# Mutations in a minibinder against ATP synthase subunit delta

The target was ATP synthase subunit delta from Leptotrichiaceae.

Target sequence: MENLSIARRYAEAIYKVAEEKDEVFEVFEMLNVILEHIENDEDFKKFLTYPIIGKEEKKELINRIYRDIKNEPLDILDYLIEKDRLLHIKEINEQYSKIYYEAHKKLIVTAIFPKELSTDQKERLRKKLVKMKQKEVVIHYKVDENLIGGGIIKINDDVIDGSIKTQIKELKR

Starting binder sequence: SAEAERRLRELARALIQFFIDLLENGQDGSDEENAEAFRRFAANYSDDPYTPEEQALIRLMYLILKFALRVYAAAQ

Predicted complex (target, then binder):
């Protein structure tokens, strides 16, 4: 019954904690494993909702079941149990996945120059684009001998303005 | 009733504690041996006959034990 804004709020909090500890992938894996278990085991699902078993007892047992997971992912499980959100893990996982894949999406760049760049020039351009865009980049180089004045940088088929042209000029030596 | 609920909570706590001890210390047994140990613990916990609710709880905890043993084994 939870709306997507609540699930998004939990996913953002979880992602932030995981990012601070450099465990975003491990947490993603753990959330997927727990979702699979909840969806495929009705007895596990029934246990998680069984009112006679208190939250502390649920946390203790779940921590024993998943003891080989790193402590930080286990703290997230405890958090979800305490907040009565573990059964909403599907919606939380969907939002976490969106955050995760957007953060790891590579930027596709087409770089068009009148002459082929040297290996060193290509690496300097890549580093500048990564720093400027704060993302990993994949650069497809093309040569167009008819270009006047410098190169063209396209990001997702958009032509980039003069600030990129200035940085391209720096690469020319 | 309140007494029946209290008795059920005490049974749940005991079953969970045995379960945790089994997972912590039962590395020598097969899954079948661990499941039998659980059944014997549940059978010997009370001298009184179990109510239908207590029987359902015992059955649920037994199935969760089998689930946990599969998860533990898959995790290495």
């Amino acid at each position: 019954m939870e709306n997507l804004s609540i699930a998004r709020r939990y996913a953002e909090a979880i992602y932030k904690v995981a990012e601070e500890k450099d465990e975003v992938f491990e947490v993603f894996e753990m959330l997927n494993v727990i979702l699979e278990h909840i969806e495929n085991d009705e007895d596990f699902k029934k246990f998680l909702t069984y009112p006679i078993i208190g939250k502390e007892e649920k946390k203790e047992l779940i921590n024993r079941i998943y003891r080989d997971i790193k402590n930080e992912p286990l703290d997230i499980l405890d958090y979800l149990i305490e907040k009565d959100r573990l059964l909403h893990i599907k919606e939380i996982n969907e939002q976490y996945s969106k955050i995760y894949y957007e953060a790891h999406k590579k930027l596709i760049v087409t770089a068009i120059f009148p002459k082929e760049l040297s290996t060193d020039q290509k690496e300097r351009l890549r580093k500048k684009l990564v720093k400027m865009k704060q993302k990993e980049v994949v650069i497809h180089y093309k040569v167009d001998e008819n270009l006047i004045g410098g190169g063209i940088i396209k990001i997702n088929d958009d032509v980039i303005d003069g600030s990129i042209k200035t940085q391209i000029k720096e690469l020319k030596r | 009733s309140a007494e029946a609920e209290r008795r059920l909570r005490e049974l749940a706590r005991a079953l969970i504690q045995f379960f945790i001890d089994l997972l912590e210390n039962g590395q020598d047994g097969s899954d079948e041996e661990n499941a039998e140990a659980f059944r014997r613990f549940a059978a010997n916990y009370s001298d009184d006959p179990y109510t239908p609710e207590e029987q359902a709880l015992i059955r649920l905890m037994y199935l969760i034990l089998k689930f946990a043993l599969r998860v533990y084994a898959a995790a290495q």

All structures and binding outcomes described here were predicted by computation, and none was measured in an assay.

## F67I

The starting design was the first template, or reference for comparison. Its Phe67, on helix 3, packed against target His37, Asp41 and Phe44. Mutation to isoleucine diminished predicted binding. Ile67 no longer reached target His37, and binder Ile64 lost contact with target Asp43, suggesting that the shorter, branched side chain covered this surface less well than a ring.

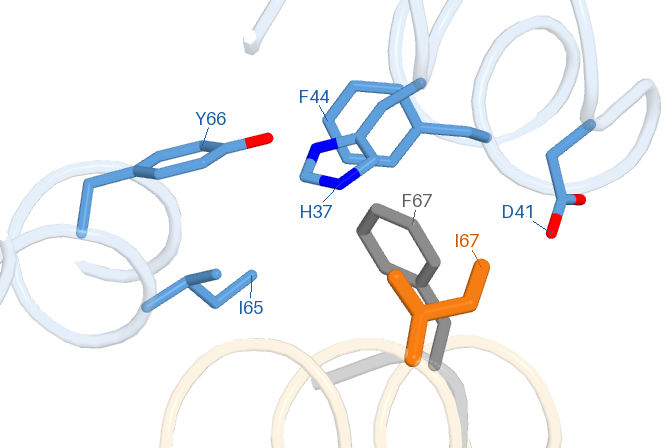
F67I beside target His37, Asp41 and Phe44, with the old side chain in gray, the new one in orange and target residues in blue. Each close-up shows one of several predicted models, with close polar atoms joined by dashes; the description keeps to bonds found in a majority of the models.

## I64A

Binder Ile64, on helix 3, lay against target Asp43, Phe44 and Phe47. The alanine mutant was expected to bind more weakly than the template. Ala64 retained only target Phe47, probably because a methyl group could not fill the space beside both aromatic rings.

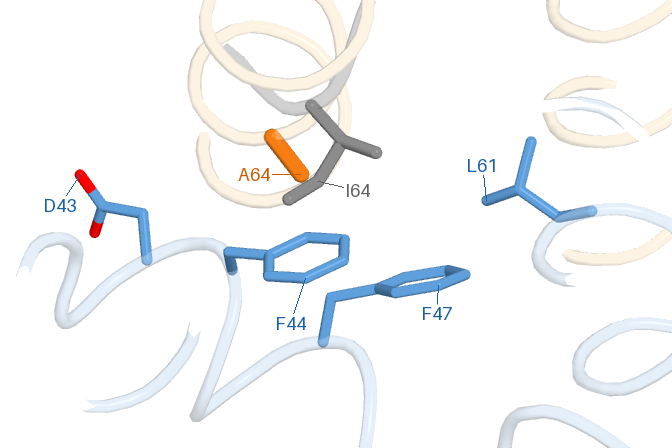
I64A with target Asp43, Phe44, Phe47 and Leu61.

## L63F/F67N

This mutant changed binder Leu63, which rested on target Asp43, together with Phe67, one turn along helix 3. In the model it engaged the target far less strongly than the template did. Phe63 stayed on target Asp43, while Asn67 hydrogen-bonded to target Asp41 but gave up His37 and Phe44. Binder Ile64 lost target Phe44, and binder Arg70 lost its salt bridge to Asp41. Reduced nonpolar packing was a plausible cause, although the mutations were not tested separately.

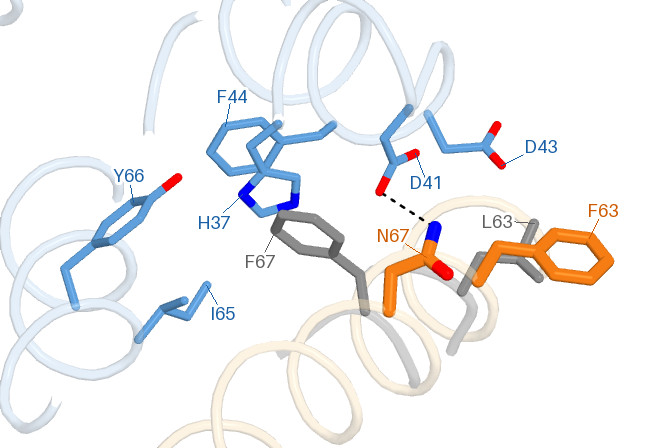
L63F/F67N with target His37, Asp41, Asp43 and Phe44.

## F67E/V71S

Binder Phe67 was next mutated alongside Val71, a helix 3 neighbor that contacted target Ile65 and Tyr66. Against the template, predicted binding was worse. Glu67 put a negative charge near target Asp41, and Ser71 found no stable partner. Binder Ala68 also left target Ile65, and the salt bridge from binder Arg70 disappeared. Both repulsion and lost hydrophobic contact may have contributed.

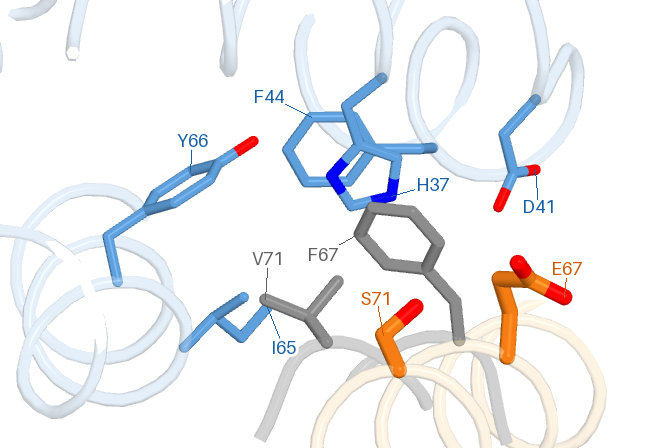
F67E/V71S with target Asp41, Phe44, Ile65 and Tyr66.

## L8F

On binder helix 1, Leu8 packed against target Ile52. Predicted binding was diminished by phenylalanine here. Phe8 kept that contact and added target Tyr50, but binder Ile16 parted from target Ile53. The larger ring may have shifted the way the helix sat.

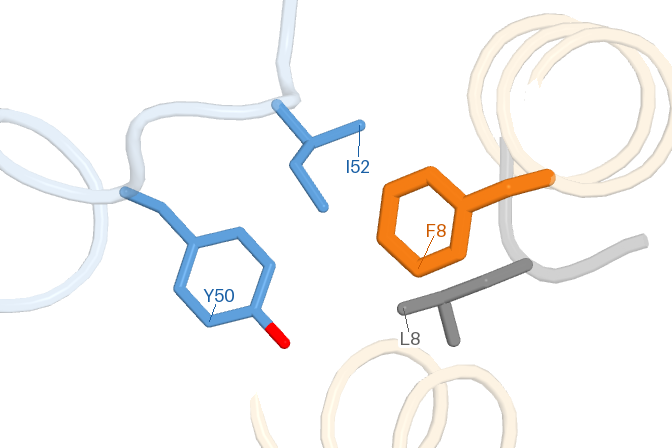
L8F with target Tyr50 and Ile52.

## E53I/F67L

On binder helix 3, Glu53 only grazed target Tyr50, whereas Phe67 covered target His37, Asp41 and Phe44. The double mutant was expected to bind far more weakly than the template. It could not be placed reliably on the target, so contacts offered no explanation. The result was consistent with a need for phenylalanine at position 67, but E53I may have shared responsibility.

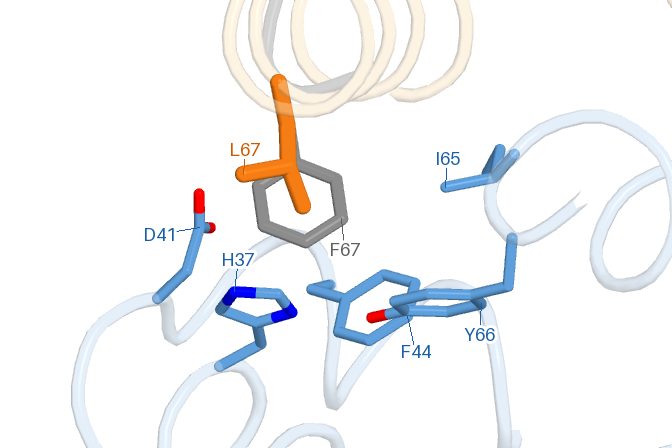
F67L with target His37, Asp41 and Phe44.

## I16Y/L60F

Binder Ile16, on helix 1, met target Ile53, Glu57 and Leu61, while binder Leu60, on helix 3, met target Asp43, Lys46 and Tyr50. With aromatic residues at both positions, modelled engagement was far weaker than the template's. No dependable bound arrangement emerged. Crowding by either ring was possible but remained conjecture.

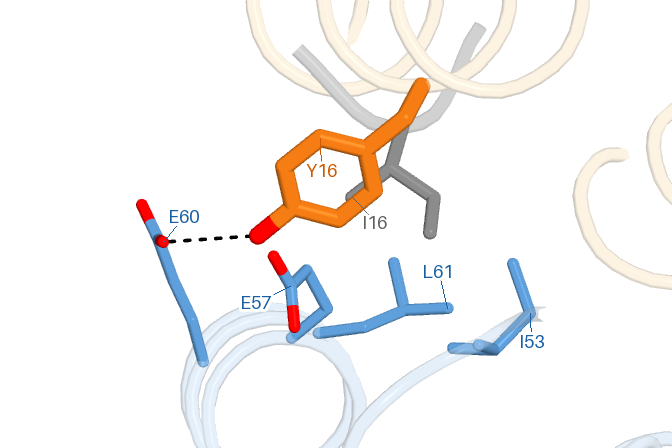
I16Y with target Ile53, Glu57, Glu60 and Leu61.

## E5R

This mutation reversed the charge of binder Glu5, which leaned on target Ile52 from the start of helix 1. The prediction was roughly equivalent to that for the template, which was retained. Arg5 only brushed Ile52, suggesting that neither the contact nor the charge mattered much.

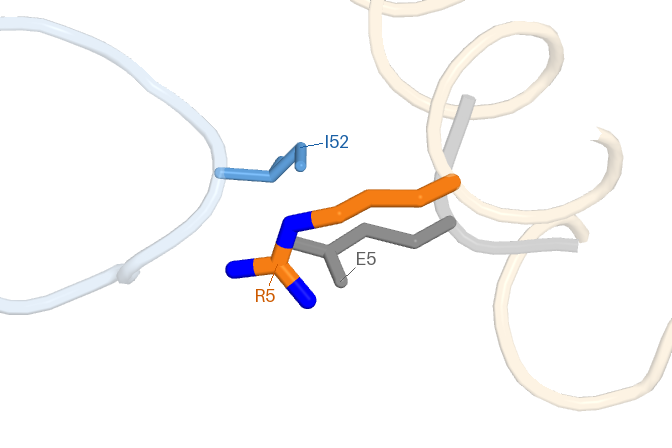
E5R with target Ile52.

## G29M/Y72Q

Binder Gly29 lay in a loop without persistent target contact, and Tyr72, on helix 3, lightly touched target Arg67. Mutating both enhanced predicted binding, and this mutant became the template. Met29 also lacked a stable partner, while Gln72 skimmed target Arg64, Ile65 and Asp68. Binder Glu24 gained a salt bridge to target Arg67, perhaps because removing the tyrosine freed that arginine. Neither mutation could be credited alone.

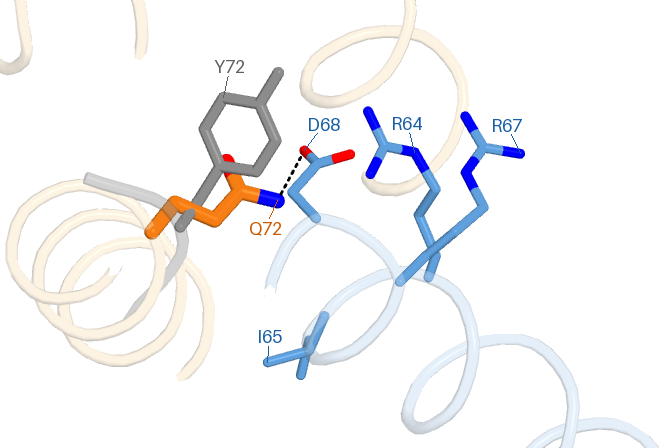
Y72Q with target Arg64, Ile65, Arg67 and Asp68.

## E5V

Binder Glu5, still against target Ile52, was changed to valine. The mutant was expected to bind about as tightly as the template and was not carried forward. Val5 made only glancing contact with Ile52, which, as with arginine, pointed to a tolerant peripheral position.

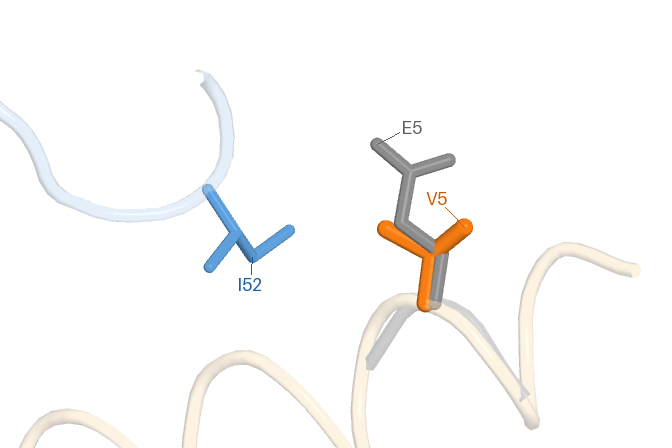
E5V with target Ile52.

## Q72K

Lysine replaced binder Gln72, which had marginal contact with target Arg64, Ile65 and Asp68. In the model this mutant engaged the target about as strongly as the template, so glutamine stayed. Lys72 merely grazed target Asp68, and binder Val71 exchanged target Tyr66 for Ile69. The added positive charge formed no salt bridge, which may explain the lack of benefit.

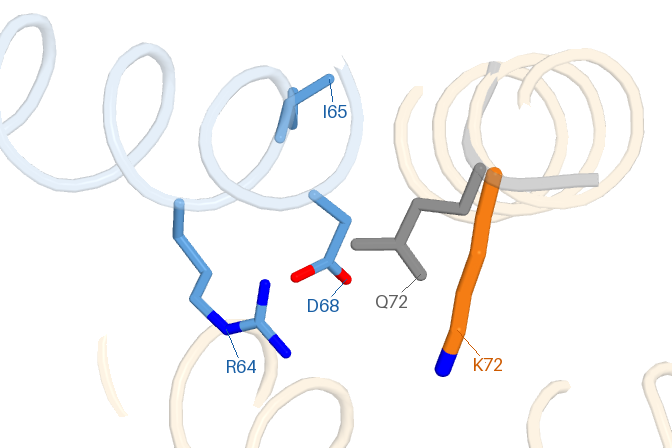
Q72K with target Arg64, Ile65 and Asp68.

## R9E

Binder Arg9, on helix 1, rested against target Ile52. With glutamate there, predicted binding was essentially equivalent, and the template was kept. Glu9 preserved the packing, which probably depended on the side chain's methylene groups more than on its charge.

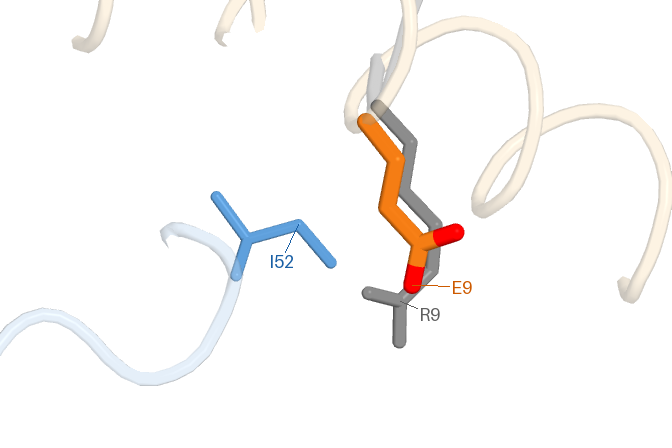
R9E with target Ile52.

## F67Y

This mutation added a hydroxyl to binder Phe67, the ring lying on target His37, Asp41 and Phe44. Predicted binding was greatly diminished. Yet Tyr67 kept those partners and hydrogen-bonded to His37, while binder Val71 gained target Ile69. The contacts did not account for the loss, though the cost of partly burying a polar hydroxyl was one possibility.

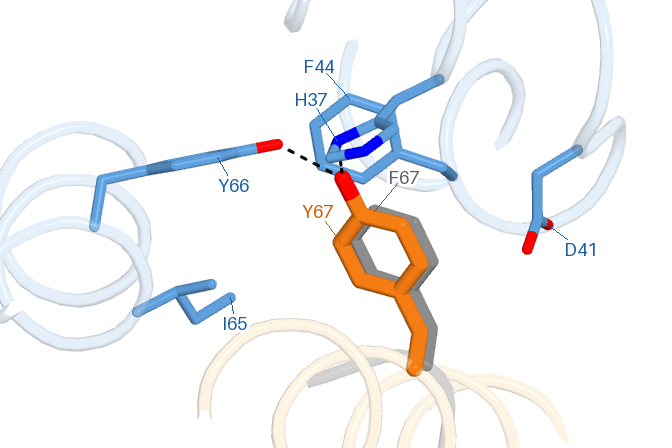
F67Y with target His37, Asp41, Phe44, Ile65 and Tyr66.

## L63G

Glycine removed the side chain of binder Leu63, which had packed against target Asp43. The mutant was expected to bind more tightly than the template and replaced it, carrying G29M/Y72Q along. Gly63 scarcely reached Asp43, and binder Leu60 lost contact with target Phe47, so no new interaction explained the gain. The leucine may have shielded the target's carboxylate from water unfavorably.

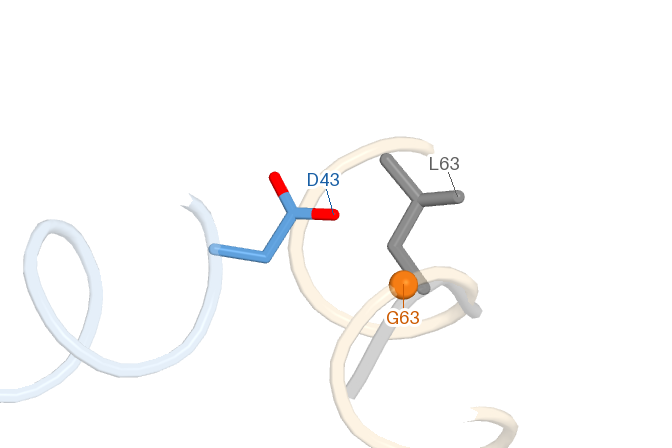
L63G with target Asp43.

## E24N

Binder Glu24, on helix 1, packed against target Arg64 and formed salt bridges with Arg64 and Arg67. The asparagine mutant was modelled to engage the target about as strongly as the template and was not adopted. Asn24 hydrogen-bonded to both arginines, binder Gln72 gained a hydrogen bond to target Asp68, and binder Val71 lost target Tyr66. Neutral polar contacts apparently could stand in for the charged ones.

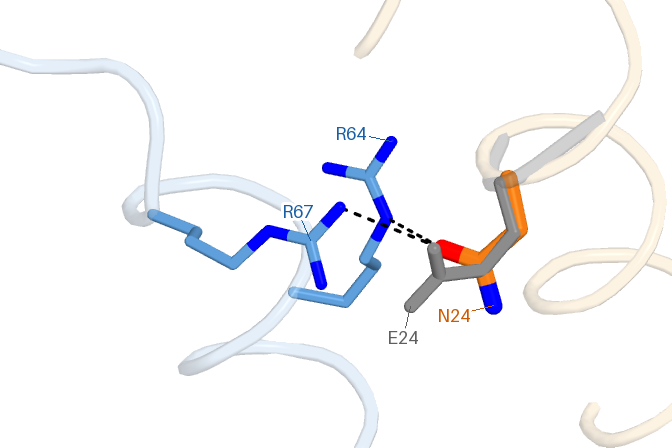
E24N with target Arg64 and Arg67.

## F19I

Binder Phe19, on helix 1, lay against target Leu61. Compared with the template, the isoleucine mutant was predicted to bind better, and it was carried forward. Ile19 kept Leu61, while binder Ile16 gained target Phe47 and binder Val71 lost target Tyr66. The smaller side chain may have let helix 1 settle more closely onto the hydrophobic surface.

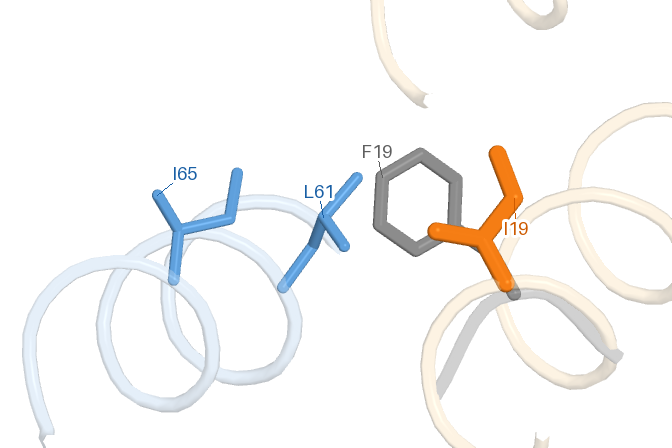
F19I with target Leu61 and Ile65.

## F19I/G29M/L63G/Y72Q and the preferences of the target

The best design overall combined F19I/G29M/L63G/Y72Q. It was predicted to bind far better than the starting design, and its interface was modelled with confidence.

Final binder sequence: SAEAERRLRELARALIQFIIDLLENGQDMSDEENAEAFRRFAANYSDDPYTPEEQALIRLMYGILKFALRVQAAAQ

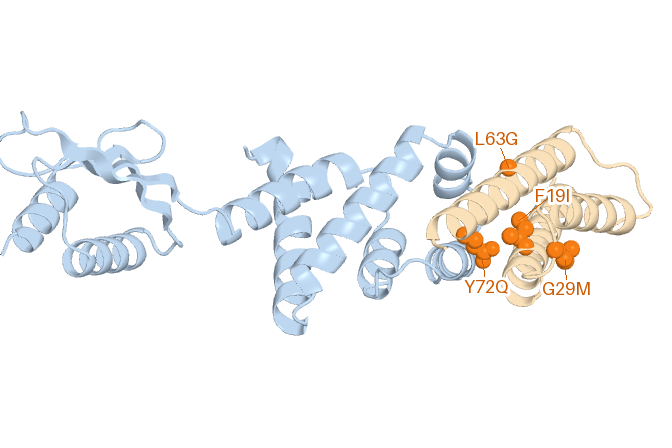
The final complex, with the target in pale blue, the binder in pale orange and the F19I/G29M/L63G/Y72Q side chains as orange spheres.

The predictions favored a closely fitted hydrophobic face formed by binder helices 1 and 3. The clearest requirements were Phe67, against target His37, Asp41, Phe44 and Ile65, and the nonpolar bulk of binder Ile64, against target Phe44 and Phe47. Aliphatic binder residues completed the face: Leu8 on target Ile52, Leu57 and Leu60 on target Tyr50, Val71 on target Ile65, and Ile16, Ile19 and Ile20 around target Leu61. Isoleucine was preferred to phenylalanine at binder position 19, and glycine to leucine at 63.

Around this core, binder Arg13, Glu24 and Arg70 paired with opposite charges on the target, although a neutral hydrogen-bonding residue served about equally well at 24. Positions 5 and 9 tolerated charge reversal, and 72 accepted glutamine or lysine. The predictions argued against replacing Phe67, even with tyrosine, truncating Ile64, placing phenylalanine at position 8, or introducing aromatic rings at 16 and 60 together.